The target is a thioredoxin family protein from Ferrimonas.

Target sequence: MKAWRYLLAAGLLWLPVLGAAEEAEAPQLLGYEHKNLRSGEVTDLTALKGKPVAMMFFEPDCSWCIKQARLFAGLQEQCQQQFSTVLLGVHGKQIALKRTLFDLGVKLPAYQASKALLHDMGGIPATPIMLITDEQGRYRRYFRGMTEQEQLTPLLCG

Starting binder sequence: MPFHWNPRLRRRLRRYTLAFIRYLENGRPPADDRVLREFEGTPWFQILQYDYRRGNFEMIRDFLR

The predicted pose of the binder on its target:
Amino acid sequence: MKAWRYLLAAGLLWLPVLGAAEEAEAPQLLGYEHKNLRSGEVTDLTALKGKPVAMMFFEPDCSWCIKQARLFAGLQEQCQQQFSTVLLGVHGKQIALKRTLFDLGVKLPAYQASKALLHDMGGIPATPIMLITDEQGRYRRYFRGMTEQEQLTPLLCG
Amino acid sequence: MPFHWNPRLRRRLRRYTLAFIRYLENGRPPADDRVLREFEGTPWFQILQYDYRRGNFEMIRDFLR
């Protein structure tokens, strides 16, 4: 007669697959150091962790970028600062980027995008492009071109 | 037009996105696919994988146009 042997169930040790967390697979976007176009200081963006970040890439003389940045500034006020917006300048020298910031007329944080970020991303092929992070600074969503408030609100003002 | 393309960067990212499609179709990277090897492990490749797993094809479509 076969004796019934209860195998000690390894089920009490159900371990999730290590590194399988969805957020652990998305790249960290806030760790790059950038030169601040207003102060000239070099910092990373990790101080923005704790809430979603809208990273908007702009270039000199981009009228759609100006319109989009103003939309973000207004949306931040409507959403009681539940997200941050940061502007990252590409495809131009600091003086041309600063001229675009002057035309913008809002006081969003603005940086010259670092060579390290641009190298790792393969470049920014259009402006405006928005990369939206989660609260930990990991990639969550992409938009290209002028993007309306109705598309942004569910991600940023949640 | 609500945005401005950079033609050189558009061509680069299109090439990488096509390599990503080959990766999805084959189930593993071909040893001789140099474009996929250059692209694999970049933050863009990680973003495309992340979006694909969630059924978000907006970036993939944008870069293939």

All structures and effects on binding described here are computed predictions, and none has been measured.

## Step 1: Four scattered positions

Pro29Ser + Arg53Leu + Asn56Asp + Met59Leu is predicted to leave the stability of the complex about the same. Asp56 forms a salt bridge with target Arg141, Leu53 meets target Ala24, and Leu59 rests on target Tyr142 as methionine did. Ser29 has no lasting contact. Some packing is lost elsewhere, which may offset the gains. The starting design stays.

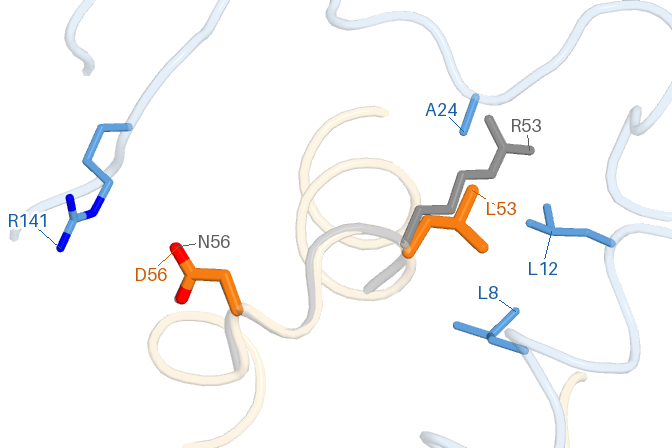
Arg53Leu and Asn56Asp near target Ala24 and Arg141, with the old binder overlaid on the new pose (old side chains gray, new ones orange, target residues blue). In every panel, a dashed line is a polar contact in that particular model; the text goes by what most predictions agree on, which may be fewer bonds.

## Step 2: Helix 3

Ile47Phe + Tyr50Arg is predicted to destabilize the complex and is dropped. Phe47 keeps isoleucine's contacts with target Pro27 and Tyr139 and extends to the hydrophobic Leu29, Met121 and Leu131. Arg50 hydrogen-bonds to the target backbone at Glu22 and Tyr139 but stops packing against Arg140. Losing the broad tyrosine ring may be the cost, though the two substitutions cannot be separated here.

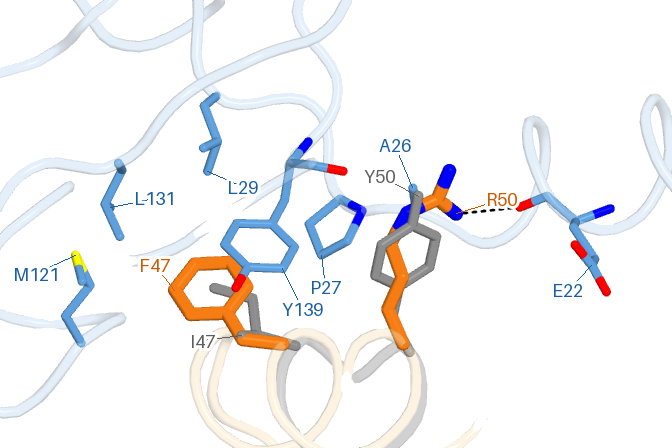
Ile47Phe and Tyr50Arg among target Ala26, Pro27, Leu29, Met121, Leu131 and Tyr139.

## Step 3: The loop before helix 3

On its own, Thr42Ile is predicted to destabilize the complex. Isoleucine lies against target Asp120, which threonine only grazed, but a greasy side chain is a poor partner for a carboxylate. Binder Pro2 and His4 also lose their backbone hydrogen bonds to target Met146 and Thr127, suggesting a shift in the binder's seating. Thr42 stays.

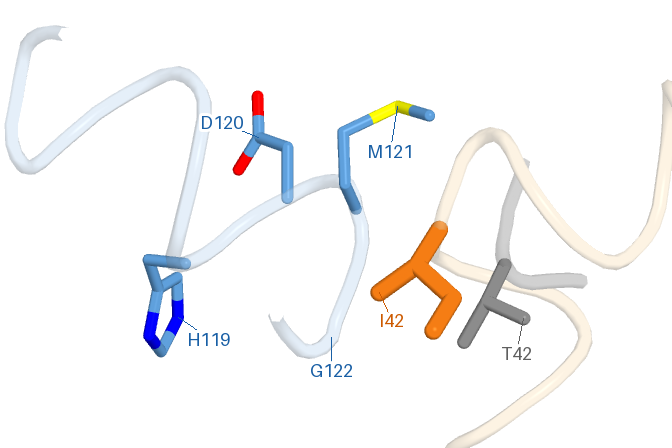
Thr42Ile beside target Asp120 and Met121.

## Step 4: Two phenylalanines

Phe3Met + Phe63Leu is predicted to destabilize the complex strongly and is discarded. Met3 still covers target Arg144 and Gly145 and adds Ala126. The smaller Leu63, however, loses target Tyr142 and only brushes Pro125, both of which Phe63 lay against. That makes position 63 the likelier cause, although neither substitution is tested alone.

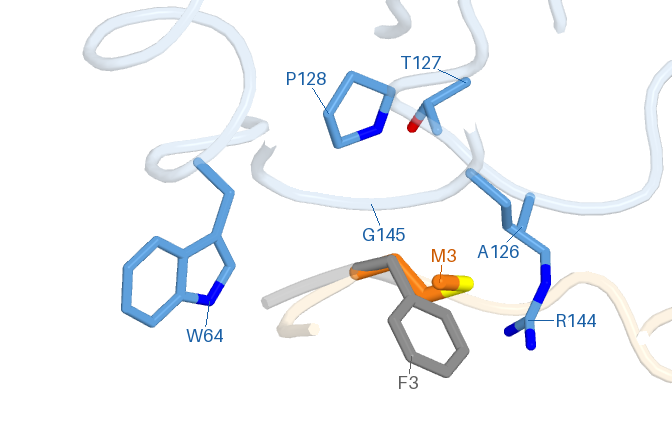
Phe3Met next to target Ala126, Arg144 and Gly145.

## Step 5: Positions 42 and 50

A large destabilization is predicted for Thr42Asn + Tyr50Asp, which is also set aside. The variant cannot be placed reliably on the target, so its contacts are unknown. Plausibly, the short aspartate cannot replace tyrosine's packing on target Ala26, Tyr139 and Arg140, and it brings negative charge near an acidic stretch of the target. Asn42 may contribute too.

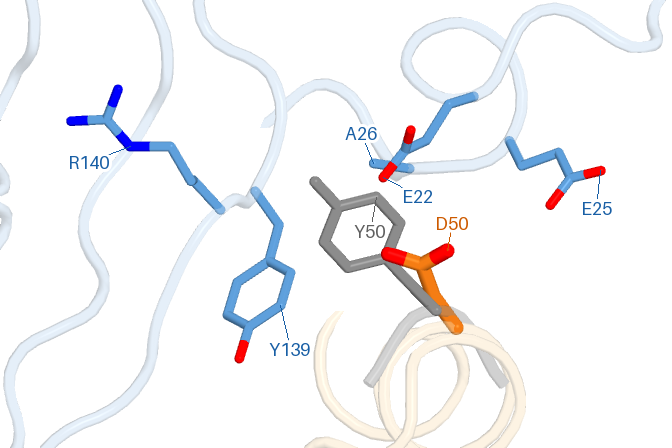
Tyr50Asp, overlaid on the earlier design's pose, near target Glu22, Glu25, Ala26, Tyr139 and Arg140.

## Step 6: The N-terminal loop

Pro2Lys is predicted to stabilize the complex, and this variant becomes the best design so far. Like proline, lysine lies against target Trp64 and Met146 and makes a backbone hydrogen bond to Met146. The gains are further along, where binder Asn6 and Leu9 reach target His91 and Leu9 also meets Ile124. Removing the rigid proline may let the loop settle more closely.

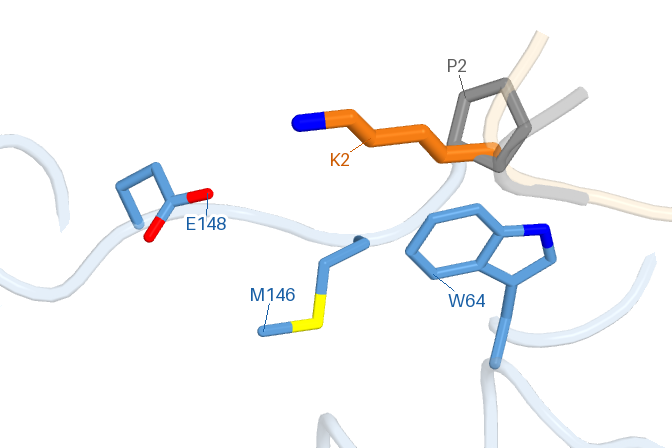
Pro2Lys with target Trp64, Met146 and Glu148.

## Step 7: Two methionines

With Trp5Met + Leu9Met, the predicted stability is essentially unchanged. Met5 only skims target Pro125, Ala126 and Arg144, where tryptophan sat firmly. Met9 keeps target Gly123, Ile124 and Pro125 but loses His91. A new hydrogen bond from the backbone of binder Met1 to target Trp64 may compensate. Neither substitution is kept.

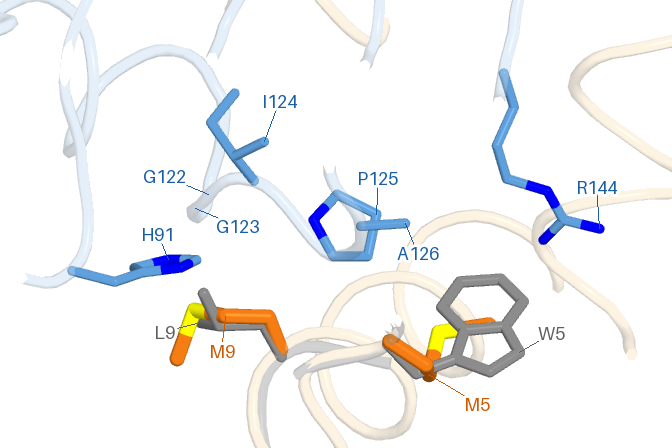
Trp5Met and Leu9Met around target Gly123, Ile124, Pro125, Ala126 and Arg144.

## Step 8: Helix 4

Asp62Tyr alone is predicted to destabilize the complex severely. Aspartate forms a salt bridge with target Arg144 and a hydrogen bond to target Tyr142. Tyrosine loses both, while keeping the packing and the backbone hydrogen bond to Arg144. The small carboxylate seems to supply polar interactions that bulk cannot replace, and Asp62 stays.

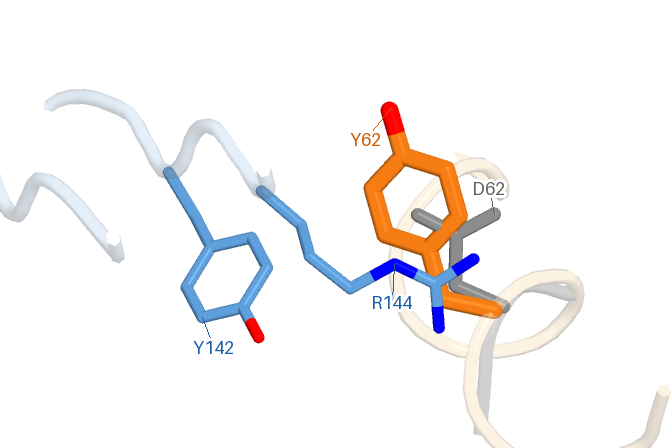
Asp62Tyr with target Tyr142 and Arg144, the old binder overlaid on the new pose.

## Step 9: Helix 1

Leu9Phe makes no appreciable difference to the predicted stability. The ring touches the same target residues as leucine: His91, Gly123, Ile124 and Pro125. This loop apparently accepts a larger hydrophobic side chain without rewarding it, so leucine remains.

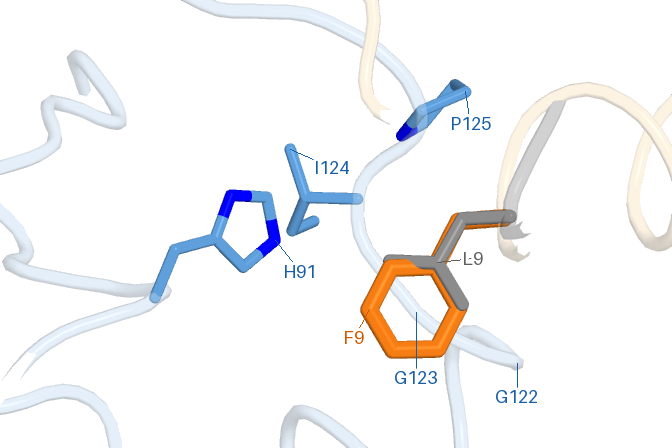
Leu9Phe against target His91, Gly123, Ile124 and Pro125.

## Step 10: Positions 50 and 53

Compared with the best design so far, Tyr50Arg + Arg53Leu is predicted to destabilize the complex. Arg50 hydrogen-bonds to the backbone of target Ala24 but gives up Tyr139. Leu53 cannot make the salt bridge that Arg53 now forms with target Glu25, and hardly reaches the target. Either loss could matter, though every variant lacking Tyr50 has fared worse. Both substitutions are dropped.

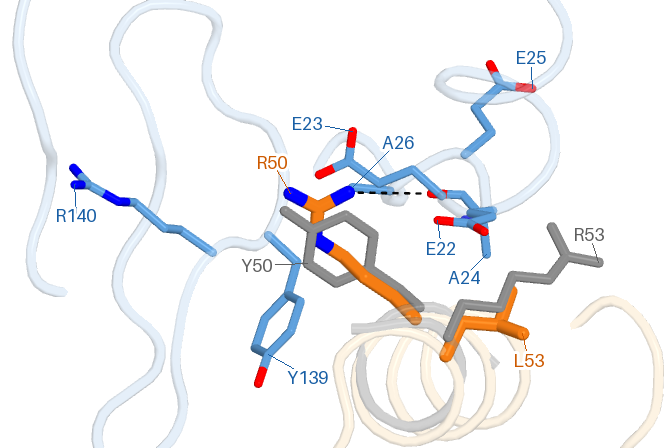
Tyr50Arg and Arg53Leu near target Ala24, Glu25, Ala26 and Tyr139.

## Step 11: Position 46

Gln46Met is predicted to be neutral for the complex and is not carried forward. Both side chains rest on target Pro27. They are similar in length, and making the tip nonpolar appears to add nothing.

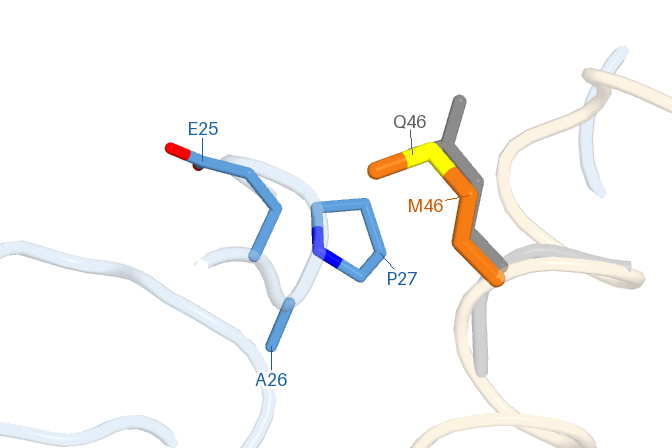
Gln46Met beside target Pro27.

## Step 12: Across the interface

Lys2His + Leu9Tyr + Arg53Glu + Asp62Glu is predicted to destabilize the complex greatly and is rejected. His2 and Tyr9 preserve the earlier contacts. Glu53 trades the salt bridge with target Glu25 for contact with Ala24. Glu62 still pairs with target Arg144 but loses Tyr142, as does binder Phe63. Charge alone may therefore be insufficient at position 62, although the reversed charge at 53 could share the blame.

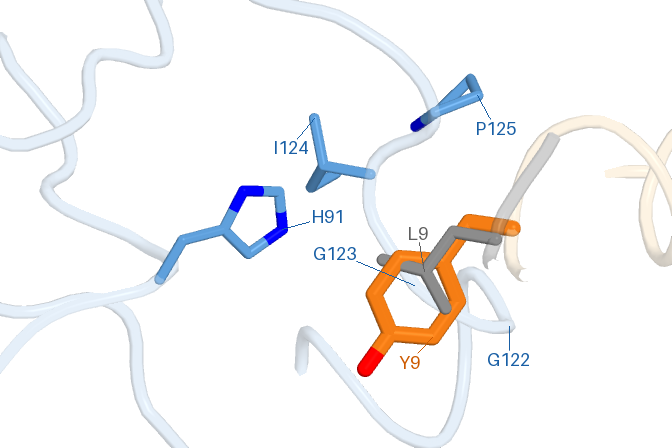
Leu9Tyr against target His91, Gly123, Ile124 and Pro125.

## Step 13: Helix 3 and the C-terminal end

Gln46Arg + Ile47Phe + Glu58Gln + Arg65Gln is predicted to stabilize the complex, giving a new best design so far. Phe47 again spreads over target Pro27, Leu29, Met121, Leu131 and Tyr139, this time with binder Tyr50 intact. Gln65 hydrogen-bonds to target Arg144, where arginine placed two positive charges together. Arg46 stays on Pro27, and Gln58 gives up a salt bridge with target Arg141. Fuller hydrophobic packing and relief of repulsion are plausible causes, but no substitution is isolated.

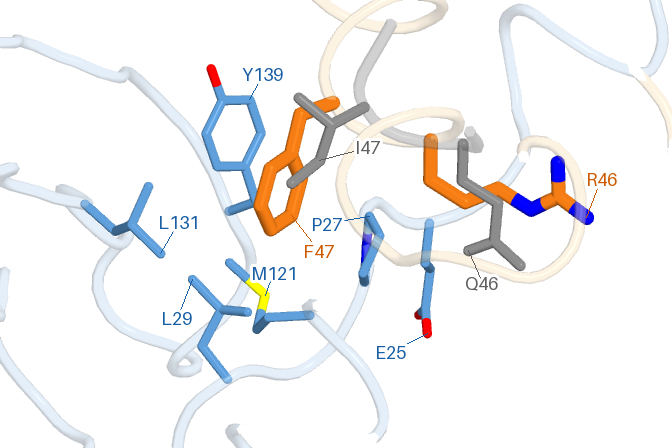
Gln46Arg and Ile47Phe with target Glu25, Pro27, Leu29, Met121, Leu131 and Tyr139.

## Step 14: Positions 27 and 44

The prediction for Gly27Val + Trp44Leu is a destabilized complex, so neither is kept. Binder position 27 has no lasting contact either way. Trp44 spans target Met121, Pro125, Ile129 and Tyr142, and hydrogen-bonds to the Met121 backbone. Leucine retains only the Met121 packing and adds a backbone bond to target Asp120. It is probably too small for this site, though Val27 could also strain its loop.

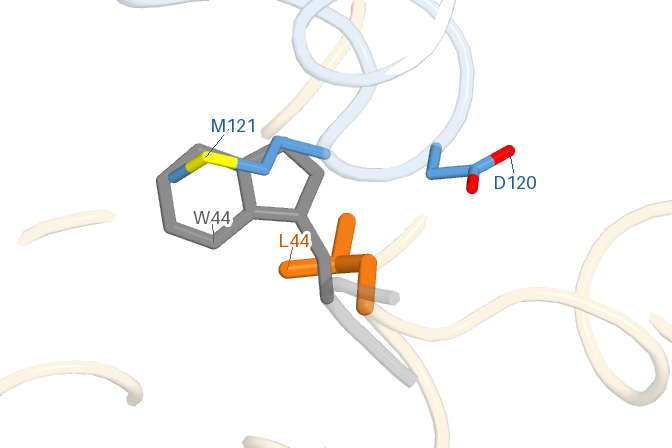
Trp44Leu near target Asp120 and Met121, the old binder overlaid on the new pose.

## Step 15: The first residue

Met1Gly is predicted neither to stabilize nor to destabilize the complex. The backbone hydrogen bond to target Trp64 disappears, while binder Phe63 regains target Pro125. The very end of the chain seems to contribute little, and Met1 stays.

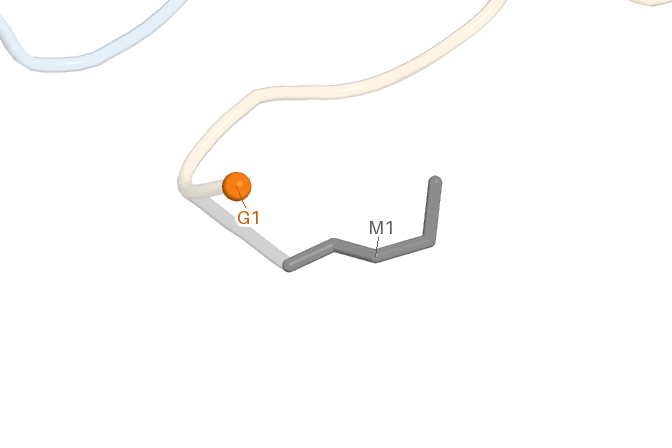
Met1Gly, with the old binder overlaid on the new pose and no target residue close enough to draw.

## Step 16: Helices 1 and 2

Leu13Met + Asp33Glu is predicted to stabilize the complex and takes over as the best design so far. Met13 touches target Pro125 as leucine did, and position 33 remains without a lasting contact. Binder Phe63 returns to Pro125, but it also did so in step 15 without benefit. The contacts do not explain this gain.

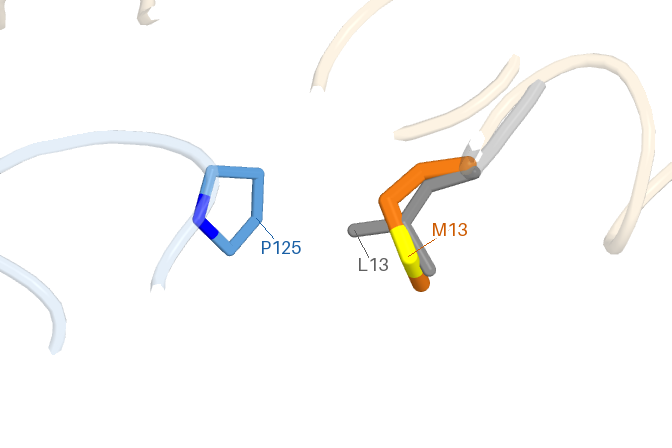
Leu13Met against target Pro125.

## Step 17: Positions 62 and 63

Asp62Asn + Phe63Tyr is predicted to destabilize the complex sharply and is left behind. Asn62 hydrogen-bonds to target Arg144 but loses the salt bridge and all contact with target Tyr142. Tyr63 keeps phenylalanine's packing and makes its own hydrogen bond to Tyr142. Position 62 is the likelier cause, since every replacement there loses aspartate's bond to Tyr142, though the added hydroxyl at 63 may also play a part.

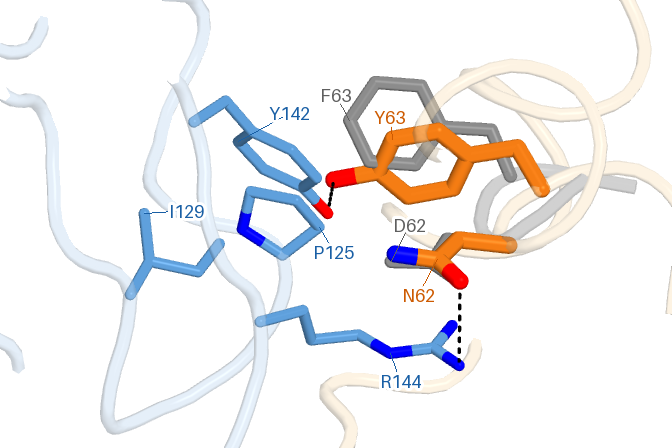
Asp62Asn and Phe63Tyr with target Pro125, Ile129, Tyr142 and Arg144.

## Step 18: Positions 6 and 9

Asn6Gln + Leu9Met leaves the predicted stability roughly where it was. The longer Gln6 reaches target Glu59 and His91 with hydrogen bonds and keeps the backbone bond to Pro125. Met9 exchanges target Ile124 for Gly122. The new polar bonds may merely replace bonds to water, and neither substitution is kept.

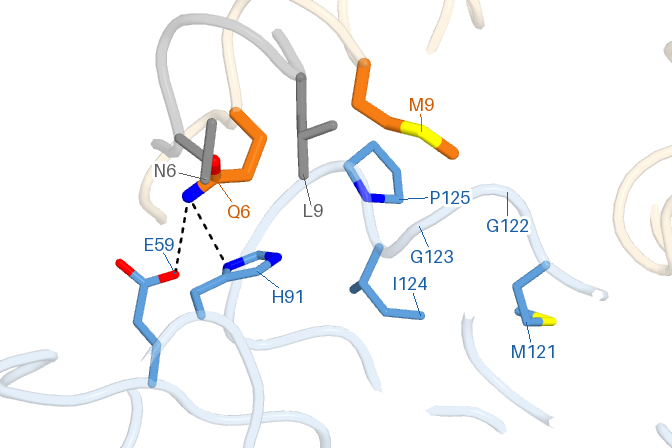
Asn6Gln and Leu9Met near target Glu59, His91, Gly122, Ile124 and Pro125.

## The final design and what the target wants

The best design overall comes from step 16 and carries Pro2Lys + Leu13Met + Asp33Glu + Gln46Arg + Ile47Phe + Glu58Gln + Arg65Gln. Its complex is confidently modelled and is predicted to be far more stable than the starting one.

Final binder sequence: MKFHWNPRLRRRMRRYTLAFIRYLENGRPPADERVLREFEGTPWFRFLQYDYRRGNFQMIRDFLQ

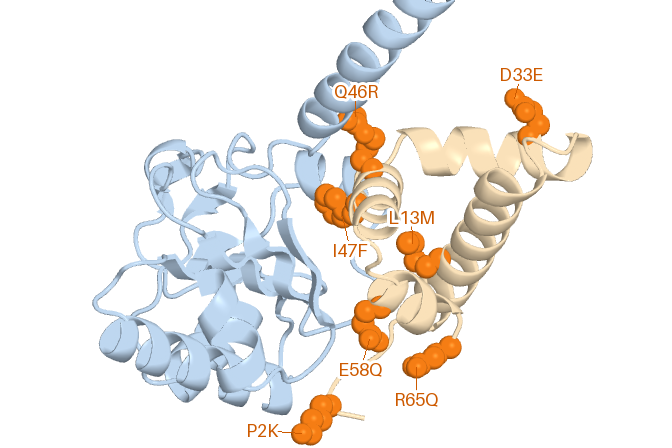
The final complex, with the target pale blue, the binder pale orange and side chains that differ from the start as orange spheres.

The predictions favor large aromatic side chains at the core of the interface. Binder Trp44 and Phe47 cover the target's hydrophobic surface around Pro27, Met121, Ile129 and Leu131, while Tyr50 lies on Tyr139 and Phe63 on Pro125 and Tyr142. Most evidence for these comes from combined substitutions.

The clearest polar preference is for Asp62, whose length and charge suit both target Arg144 and Tyr142. The favored design also has neutral Gln65 beside Arg144 and Arg53 paired with target Glu25.

At the N-terminus, the predictions favor lysine over proline at binder position 2, where the final model adds a salt bridge with target Glu148. Backbone hydrogen bonds from binder positions 2, 4 and 6 hold this loop on the target. Position 9 accepts leucine, methionine or phenylalanine.

They argue against replacing Asp62 or Tyr50, shrinking the aromatics at 44 and 63, and putting isoleucine at 42 beside target Asp120. Extra contacts at the edges often leave predicted binding unchanged, so they are not worth trading for these anchors.